# Nanobody edits against a DUF669 domain-containing protein

Target, the DUF669 domain-containing protein from Clostridium scindens: MGNIWEEFDDNIDTDALQKDVEESAKSGGKYKKPESGEYEVKIESMELVKSKAGNPTVKAVFEIVTGASKGKKIYYNQTVHTGYGIKLHNDMLKAMELDCIADIEDAGMKIFQTFAQYGQLMLDVAEEADEAKLTFMLNYTNGGDGFDEFEITEVIEN

Starting nanobody, numbered sequentially along the chain: QVQLQESGGGLVQAGGSLRLSCAVSGSSSELVEVDWYRQAPGKQRELVASLLDDKPFYYADSVKGRFTITRDNAKNTVYLQMNSLKPEDTAVYYCHAVLPGRGNPHLGNEYWGQGTQVTVSS

Predicted structure:
């Protein structure tokens, strides 16, 4: 029973948080995904939740903070029950240049260790970005009916 | 659409070896991850081994040093070499594969085989 995947059900109760995020988007008015482009965003939230299919998923909400799309949200979903999903999200985390991530790597540890640890790390990421007043340049690809793409290209201190 | 078919399971004595094969067919050239899972009776399915970008990414602690995952891209086949088998390795073993993609609830990017039984007798 030392399999790190088996610890997921002992994780944070995140189902209520997932529902609240989705309902907030609906109640905030009609949502239309932004067009593909580069946006300056802040992290409104980042959390590890259980998807409808039961898979561990990182959900993040980015808020656009400048330009014609200011105030609009970009919703990010990345399943992390596979090595590929973990790699994709970890690549995004590293691009954010956050101390909570760098400290893990400087200690010679992996960014993903357990689901419980990873879930807390998502909250720490959002907290650090907020406390340090960070914004990010996000290269967003609107995939339509396909897959969206997300790339952090710059970290901005405010 | 990708299809996965496992073979090589069976009955083996403790201390013995088996090699599982997972034949990959369909539009399989872009697989980014291949995995072996297992499920013993009454237990949850557990990840045994993973290749990510053709490199070993994960082995369960219970199989480290005994099991080896490999891929032969020319044959579109994934292998699990299982050495020094123990009765505790008895399970149905499933091949699993991941294609590129994220975040679309209506498009699957993961595929499973039907499973092959491995039974290790003492």
């Amino acid at each position: 029973m030392g399999n790190i995947w088996e610890e997921f059900d002992d994780n944070i109760d995140t189902d209520a948080l997932q529902k609240d995020v989705e309902e907030s988007a609906k109640s905030g008015g009609k949502y239309k995904k932004p067009e593909s482009g580069e946006y300056e965003v802040k992290i409104e939230s980042m959390e590890l939740v259980k998807s409808k299919a039961g898979n561990p998923t990182v959900k993040a909400v980015f808020e656009i903070v400048t330009g014609a799309s200011k105030g609009k949200k970009i919703y990010y979903n990345q399943t992390v029950h596979t090595g590929y999903g973990i790699k994709l999200h970890n690549d995004m985390l590293k691009a954010m240049e956050l101390d909570c991530i760098a400290d893990i790597e400087d200690a010679g540890m992996k960014i993903f260790q357990t689901f419980a640890q990873y879930g807390q790390l998502m909250l720490d990421v959002a907290e650090e970005a907020d406390e340090a007043k960070l914004t990010f340049m996000l290269n967003y690809t609107n995939g339509g009916d396909g897959f969206d793409e997300f790339e952090i290209t710059e970290v901005i201190e405010n | 659409q990708v299809q996965l078919q496992e073979s090589g399971g069976g009955l083996v004595q403790a201390g013995g070896s088996l090699r599982l094969s997972c034949a990959v067919s369909g539009s399989s050239s872009e697989l980014v991850e291949v995995d072996w899972y297992r499920q013993a009776p009454g237990k949850q399915r557990e990840l045994v081994a993973s290749l990510l970008d053709d490199k070993p990414f994960y082995y369960a602690d219970s199989v480290k040093g005994r099991f080896t995952i490999t891929r032969d891209n020319a044959k579109n086949t994934v292998y699990l070499q299982m050495n020094s088998l123990k009765p505790e390795d008895t399970a149905v073993y499933y091949c699993h594969a991941v294609l590129p993609g994220r975040g679309n609830p209506h498009l699957g990017n993961e595929y499973w085989g039907q499973g092959t039984q491995v039974t290790v007798s003492s």

All structures and outcomes were computed rather than measured, with each effect judged by comparing predicted interfaces.

## Trial 1: V32I and F57T

V32I in CDR1 and F57T in CDR2 reduced predicted binding relative to the starting design, which remained the baseline. V32 had rested against target Y84 and F57 against target G83, but the variant could not be placed reliably. Either crowding by the larger isoleucine or loss of the aromatic ring could have been responsible.

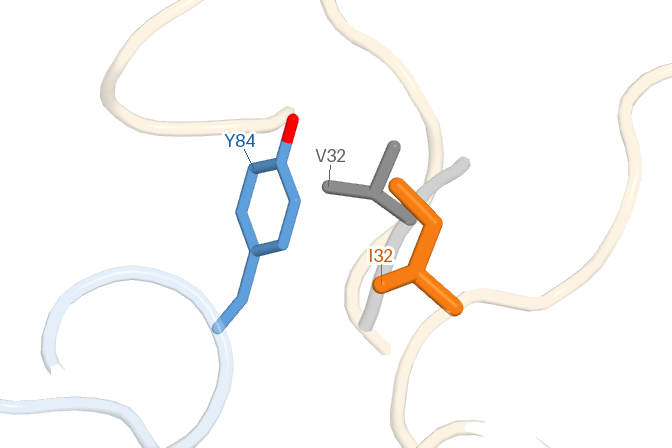
V32I beside target Y84, with the old side chain in gray, the new one in orange and the target in blue. In every panel, a dashed line is a polar contact in that particular model; the text follows the consensus of the predictions, so the two can differ.

## Trial 2: E33R

E33R in CDR1 was expected to reduce affinity sharply and was dropped. E33 had lain against target T82 and G83 and hydrogen-bonded to the backbone of G83 and Y84. No dependable pose emerged with arginine. A carboxylate suits the exposed amides at the start of a helix, where a positive hydrogen-bond donor probably could not substitute.

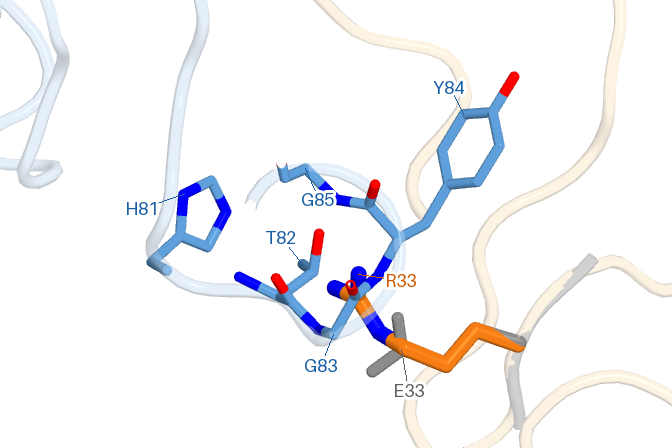
E33R overlaid on the baseline pose, near target T82, G83 and Y84.

## Trial 3: F57L and R102F

Predicted binding was reduced by F57L with the CDR3 edit R102F, so the baseline stayed. Leucine removed the ring over target G83. R102 had touched target L88 and made a hydrogen bond to target Q78 that phenylalanine's side chain could not supply. The variant's pose was uncertain, and the two effects could not be separated.

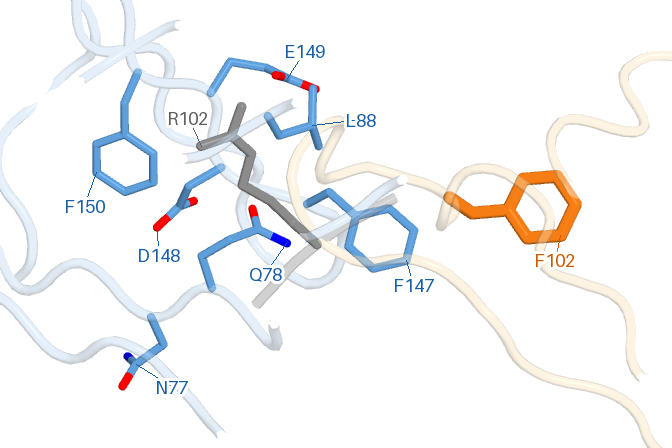
R102F overlaid on the baseline pose, with target residues including Q78 and L88.

## Trial 4: N109F

N109F in CDR3 left predicted binding essentially unchanged and was not kept. N109 had only grazed target F147, and phenylalanine found no consistent partner. The pose shifted, bringing binder F57 to target I86 and K110 and binder H106 to target Q78, without net benefit.

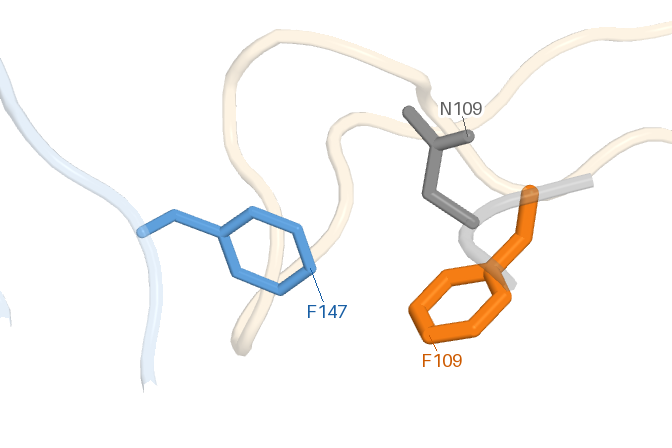
N109F beside target F147.

## Trial 5: H96E and V98M

The CDR3 pair H96E and V98M reduced predicted binding and was set aside. H96 had brushed target T82, while V98 sat against target T82 and Y84. A new charge or a longer side chain may have fitted poorly there, though no reliable pose was available to check.

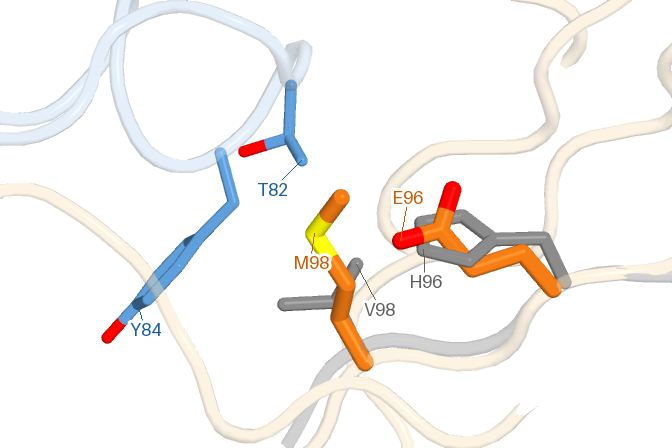
V98M and H96E overlaid on the baseline pose, near target T82 and Y84.

## Trial 6: E110S

With E110S in CDR3, predicted binding was about the same, and the baseline stood. E110 had leaned on target H81 and hydrogen-bonded to it. Serine made no lasting contact and the binder adopted a different pose, suggesting that the bond was dispensable or compensated for.

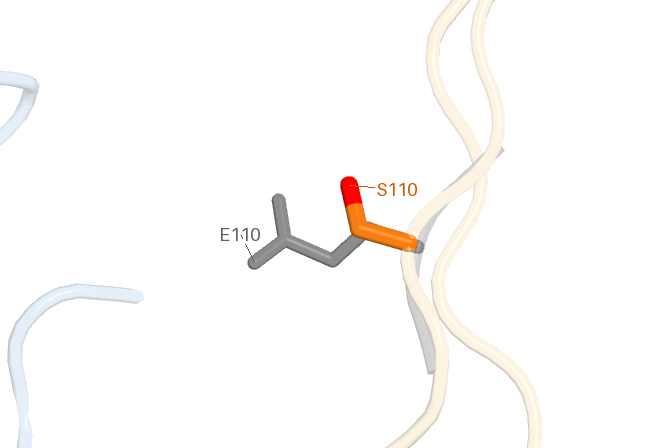
E110S with the old binder overlaid on the new pose and no target residue close enough to draw.

## Trial 7: E110Q

E110Q also left predicted binding roughly unchanged and was not adopted. The neutral amide lost the bond to target H81 and only skimmed target T82. In a shifted pose, binder D53 reached target K87 and binder P105 met target Y84 and F147, perhaps offsetting contacts lost by binder L52 and L107.

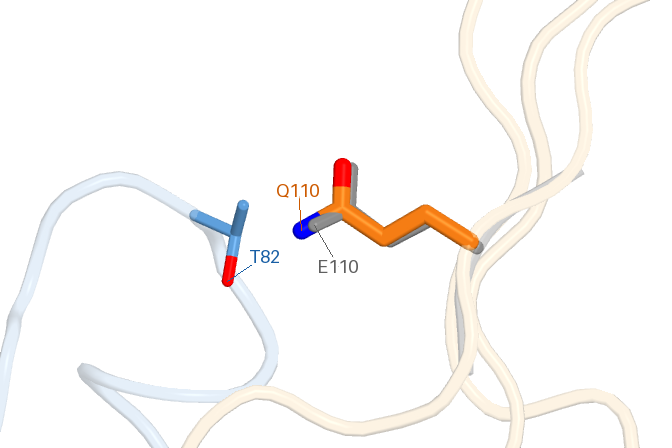
E110Q near target T82, with the old binder overlaid on the new pose.

## Trial 8: H106Y and G108I

H106Y and G108I in CDR3 improved predicted binding, and both entered the baseline. Neither original residue had engaged the target consistently. In a shifted pose, Y106 lay against target strand residues E149 and F150 and hydrogen-bonded to the F150 backbone, while I108 met target Y84. Binder P100 also reached Y84, and binder N104 bonded to the backbone of target F147. The added packing probably helped, but neither edit was tested alone.

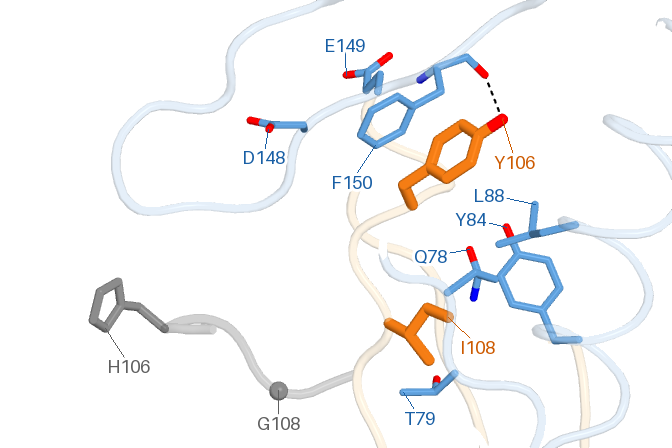
H106Y and G108I near target Y84, E149 and F150, with the old binder overlaid on the new pose.

## Trial 9: L52F and P105T

Combining L52F in CDR2 with P105T in CDR3 greatly reduced predicted binding, and neither was kept. L52 had nestled against target G83 and Y84, and the P105 backbone had hydrogen-bonded to Y84. The variant lacked a trustworthy pose. The ring may have been too bulky, or losing proline may have loosened the loop.

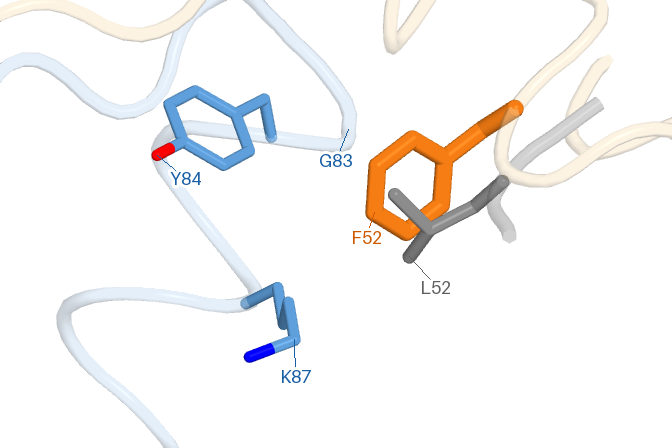
L52F beside target G83, Y84 and K87.

## Trial 10: E33Q and L52F

E33Q with L52F was expected to reduce affinity severely, leaving the baseline in place. Both original residues had contacted target G83 and Y84, and the variant could not be positioned with confidence. Neutralizing E33 plausibly weakened its hold on the helix backbone, but L52F, shared with the previous trial, could also explain the loss.

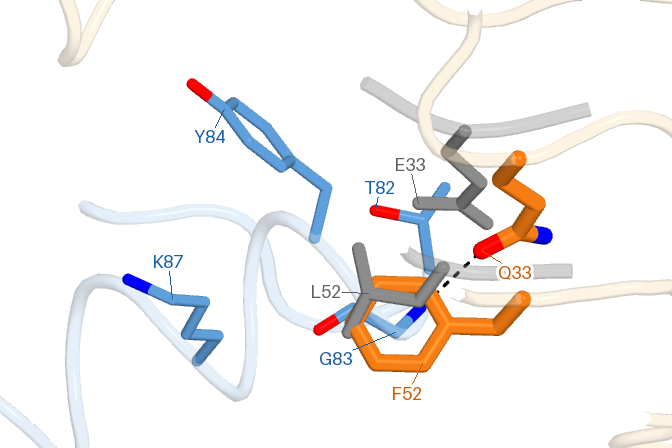
E33Q and L52F beside target T82, G83, Y84 and K87.

## Trial 11: L52E and P100G

Predicted binding was strongly reduced by L52E with the CDR3 edit P100G, and both were discarded. L52 and P100 had each offered nonpolar surface to target Y84. Placing a charge by that ring, or trading proline for flexible glycine, may have disrupted the packing, although the new pose was unresolved.

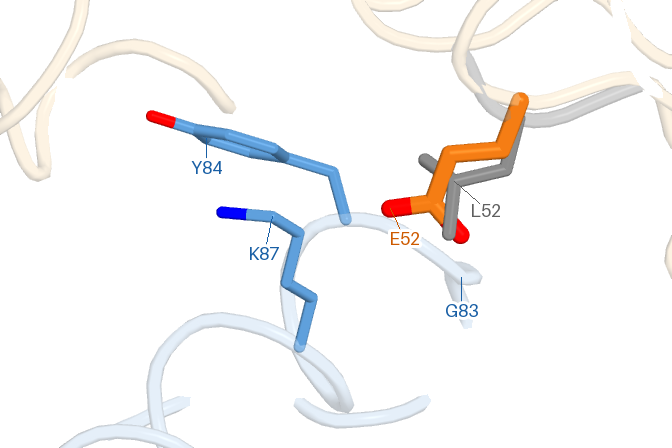
L52E overlaid on the baseline pose, near target G83, Y84 and K87.

## Trial 12: L107R and N109F

L107R and N109F in CDR3 were expected to enhance affinity and were carried forward. R107 rested on target F147 as leucine had, while position 109 still lacked a stable partner. Elsewhere, binder Y106 gained target L88 and binder D61 lost target M1. Arginine can pair favorably with aromatic rings, and N109F alone had been neutral on an earlier baseline, but the contacts did not clearly explain the gain.

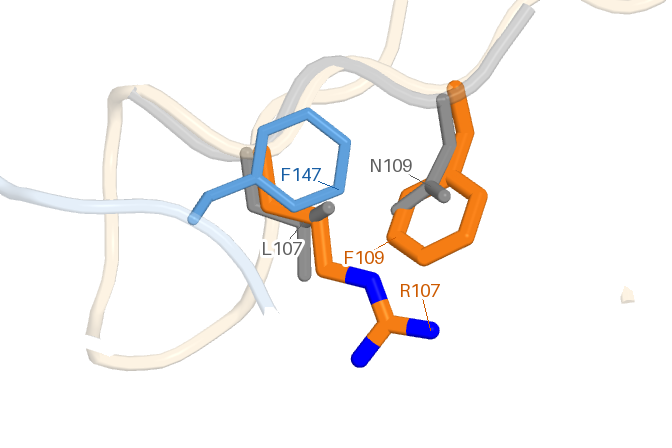
L107R and N109F beside target F147.

## Trial 13: N104F and Y106R

After N104F and Y106R in CDR3, predicted binding was effectively unchanged, so the baseline held. F104 lost asparagine's hydrogen bond to the target F147 backbone. R106 gave up target L88 but kept the bond to target F150, adding a salt bridge to target E149 and a hydrogen bond to target Q78. Gains and losses may have cancelled.

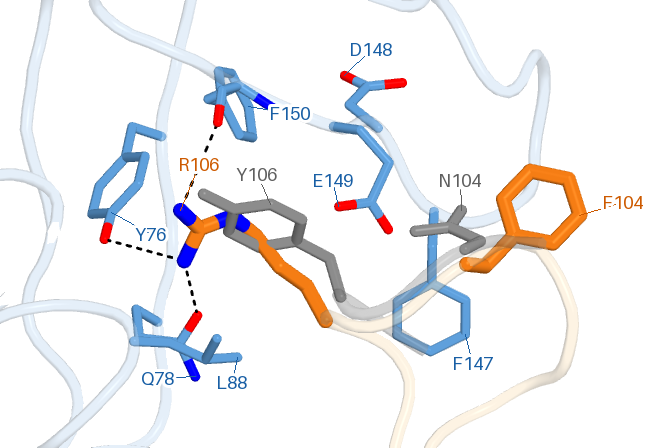
Y106R and N104F with target residues including Q78, F147, E149 and F150.

## Trial 14: P100V

P100V in CDR3 greatly improved predicted binding and joined the baseline. Valine sat against target Y84, as proline had. The new contacts arose elsewhere: binder D53 formed a salt bridge with target K87, binder Y106 reached target Y76, and binder F109 met target F147. Releasing proline's backbone constraint while keeping a nonpolar side chain may have let the loop settle more closely.

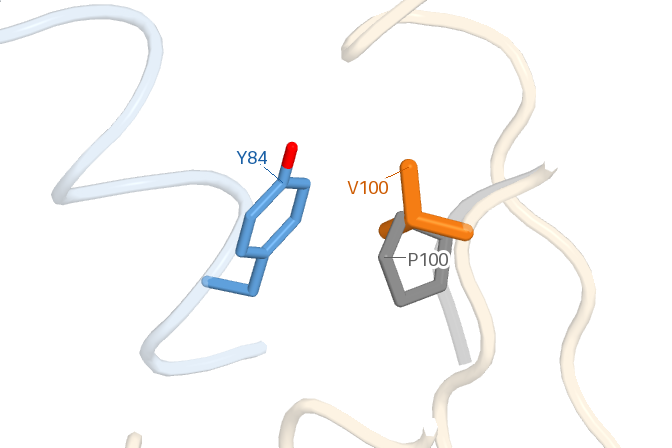
P100V beside target Y84.

## Trial 15: D53Q and E110P

D53Q in CDR2 and E110P in CDR3 reduced predicted binding by a wide margin and were rejected. Q53 still touched target K87 but without the salt bridge, P110 lost target H81, and binder L52 slipped off K87. Since serine and glutamine had been tolerated at 110 earlier, proline's rigidity or the lost charge at 53 seemed likelier causes than the missing H81 bond.

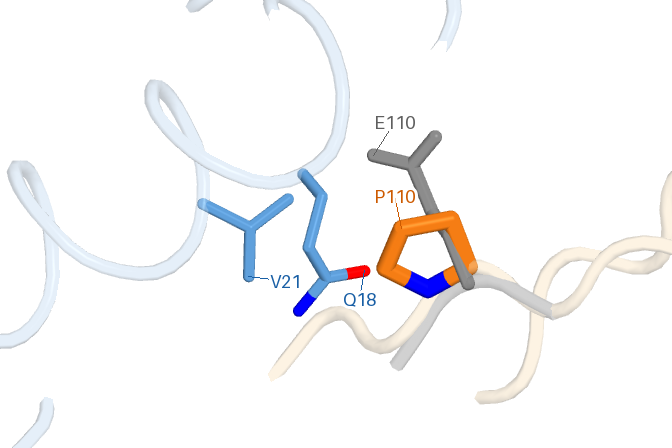
E110P with target Q18 and V21, the old binder overlaid on the new pose.

## Trial 16: L52R and F57M

The CDR2 edits L52R and F57M were expected to reduce affinity steeply, and the baseline was retained. L52 had touched target G83, Y84 and K87, with F57 also covering G83. No credible pose was found. Arginine may have been crowded or repelled by K87, and methionine lacked the flat face that suits an exposed glycine.

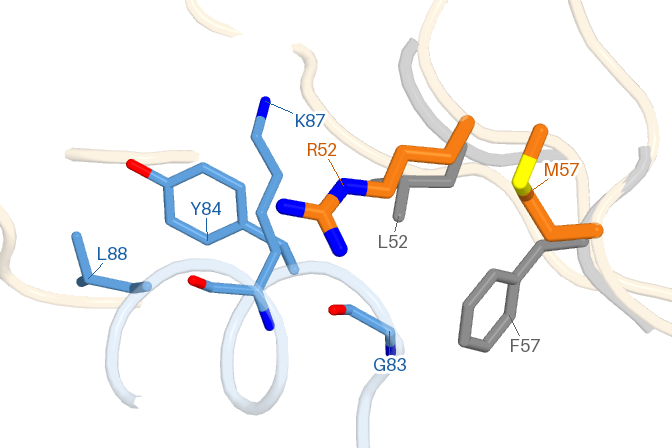
L52R and F57M overlaid on the baseline pose, near target G83, Y84, K87 and L88.

## Trial 17: L52M and R107K

L52M with R107K left predicted binding much as it was, and neither was adopted. M52 preserved the contacts with target G83, Y84 and K87, and K107 stayed on target F147, as suited two conservative edits. The salt bridge from binder D53 to K87 disappeared, suggesting that it was not essential.

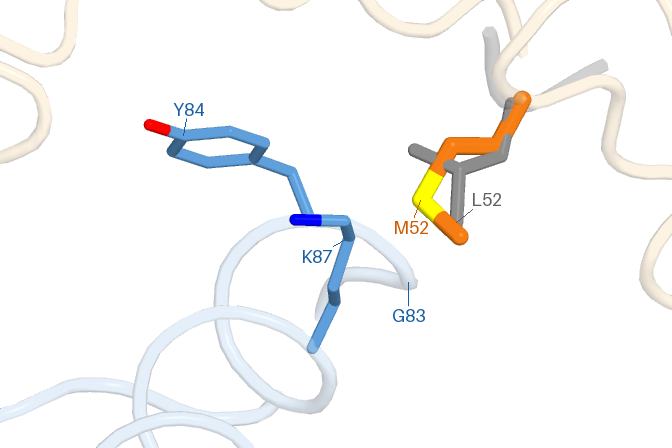
L52M beside target G83, Y84 and K87.

## Trial 18: Y106T and F109G

Predicted binding was heavily reduced by Y106T and F109G in CDR3, so the baseline remained. Y106 had spanned target Y76, L88, E149 and F150, whereas the short threonine made only glancing contacts and lost the F150 backbone bond. G109 gave up target F147, and binder L52 and D53 both lost target K87. Removing two aromatic rings probably stripped away useful packing, though each one's share was unknown.

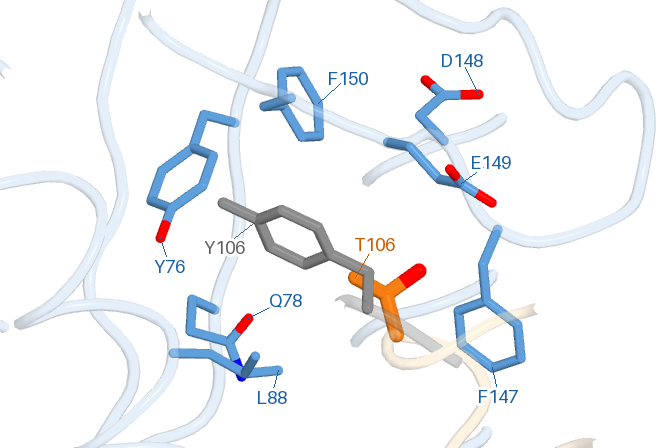
Y106T with target residues including Y76, L88, F147, E149 and F150.

## The design with P100V, H106Y, L107R, G108I and N109F

The best design came from trial 14, with a confidently modelled interface and predicted binding greatly improved over the start.

Final sequence: QVQLQESGGGLVQAGGSLRLSCAVSGSSSELVEVDWYRQAPGKQRELVASLLDDKPFYYADSVKGRFTITRDNAKNTVYLQMNSLKPEDTAVYYCHAVLVGRGNPYRIFEYWGQGTQVTVSS

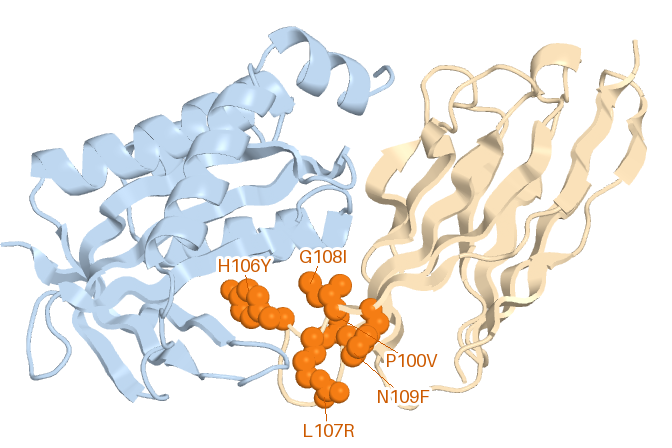
The final complex, with the target in pale blue, the binder in pale orange and side chains that differ from the start as orange spheres.

## What this target wants from a binder

The predictions favored holding two neighboring patches. At the target helix beginning with G83 and Y84, they favored glutamate at binder position 33 to accept backbone hydrogen bonds. Nonpolar binder residues V32, L52, V98, V100 and I108 surrounded target Y84, and binder F57 covered target G83. Valine at 100 gave the only gain traced to a single edit, and methionine appeared acceptable in place of leucine at 52.

Along target F147 to F150, the predictions favored a large side chain capable of hydrogen bonding at binder position 106: tyrosine, or arginine in one paired trial. Against target F147, they supported arginine or lysine at binder 107 and, less certainly, phenylalanine at 109. The binder's polar links from D53 to target K87 and from E110 to target H81 each looked expendable in some variants.

The clearest edit to avoid was E33R. Paired trials, which could not assign individual blame, also argued against charged or aromatic residues at binder 52, removing the ring at 57, glycine at 100, shrinking 106 and 109 together, and proline at 110.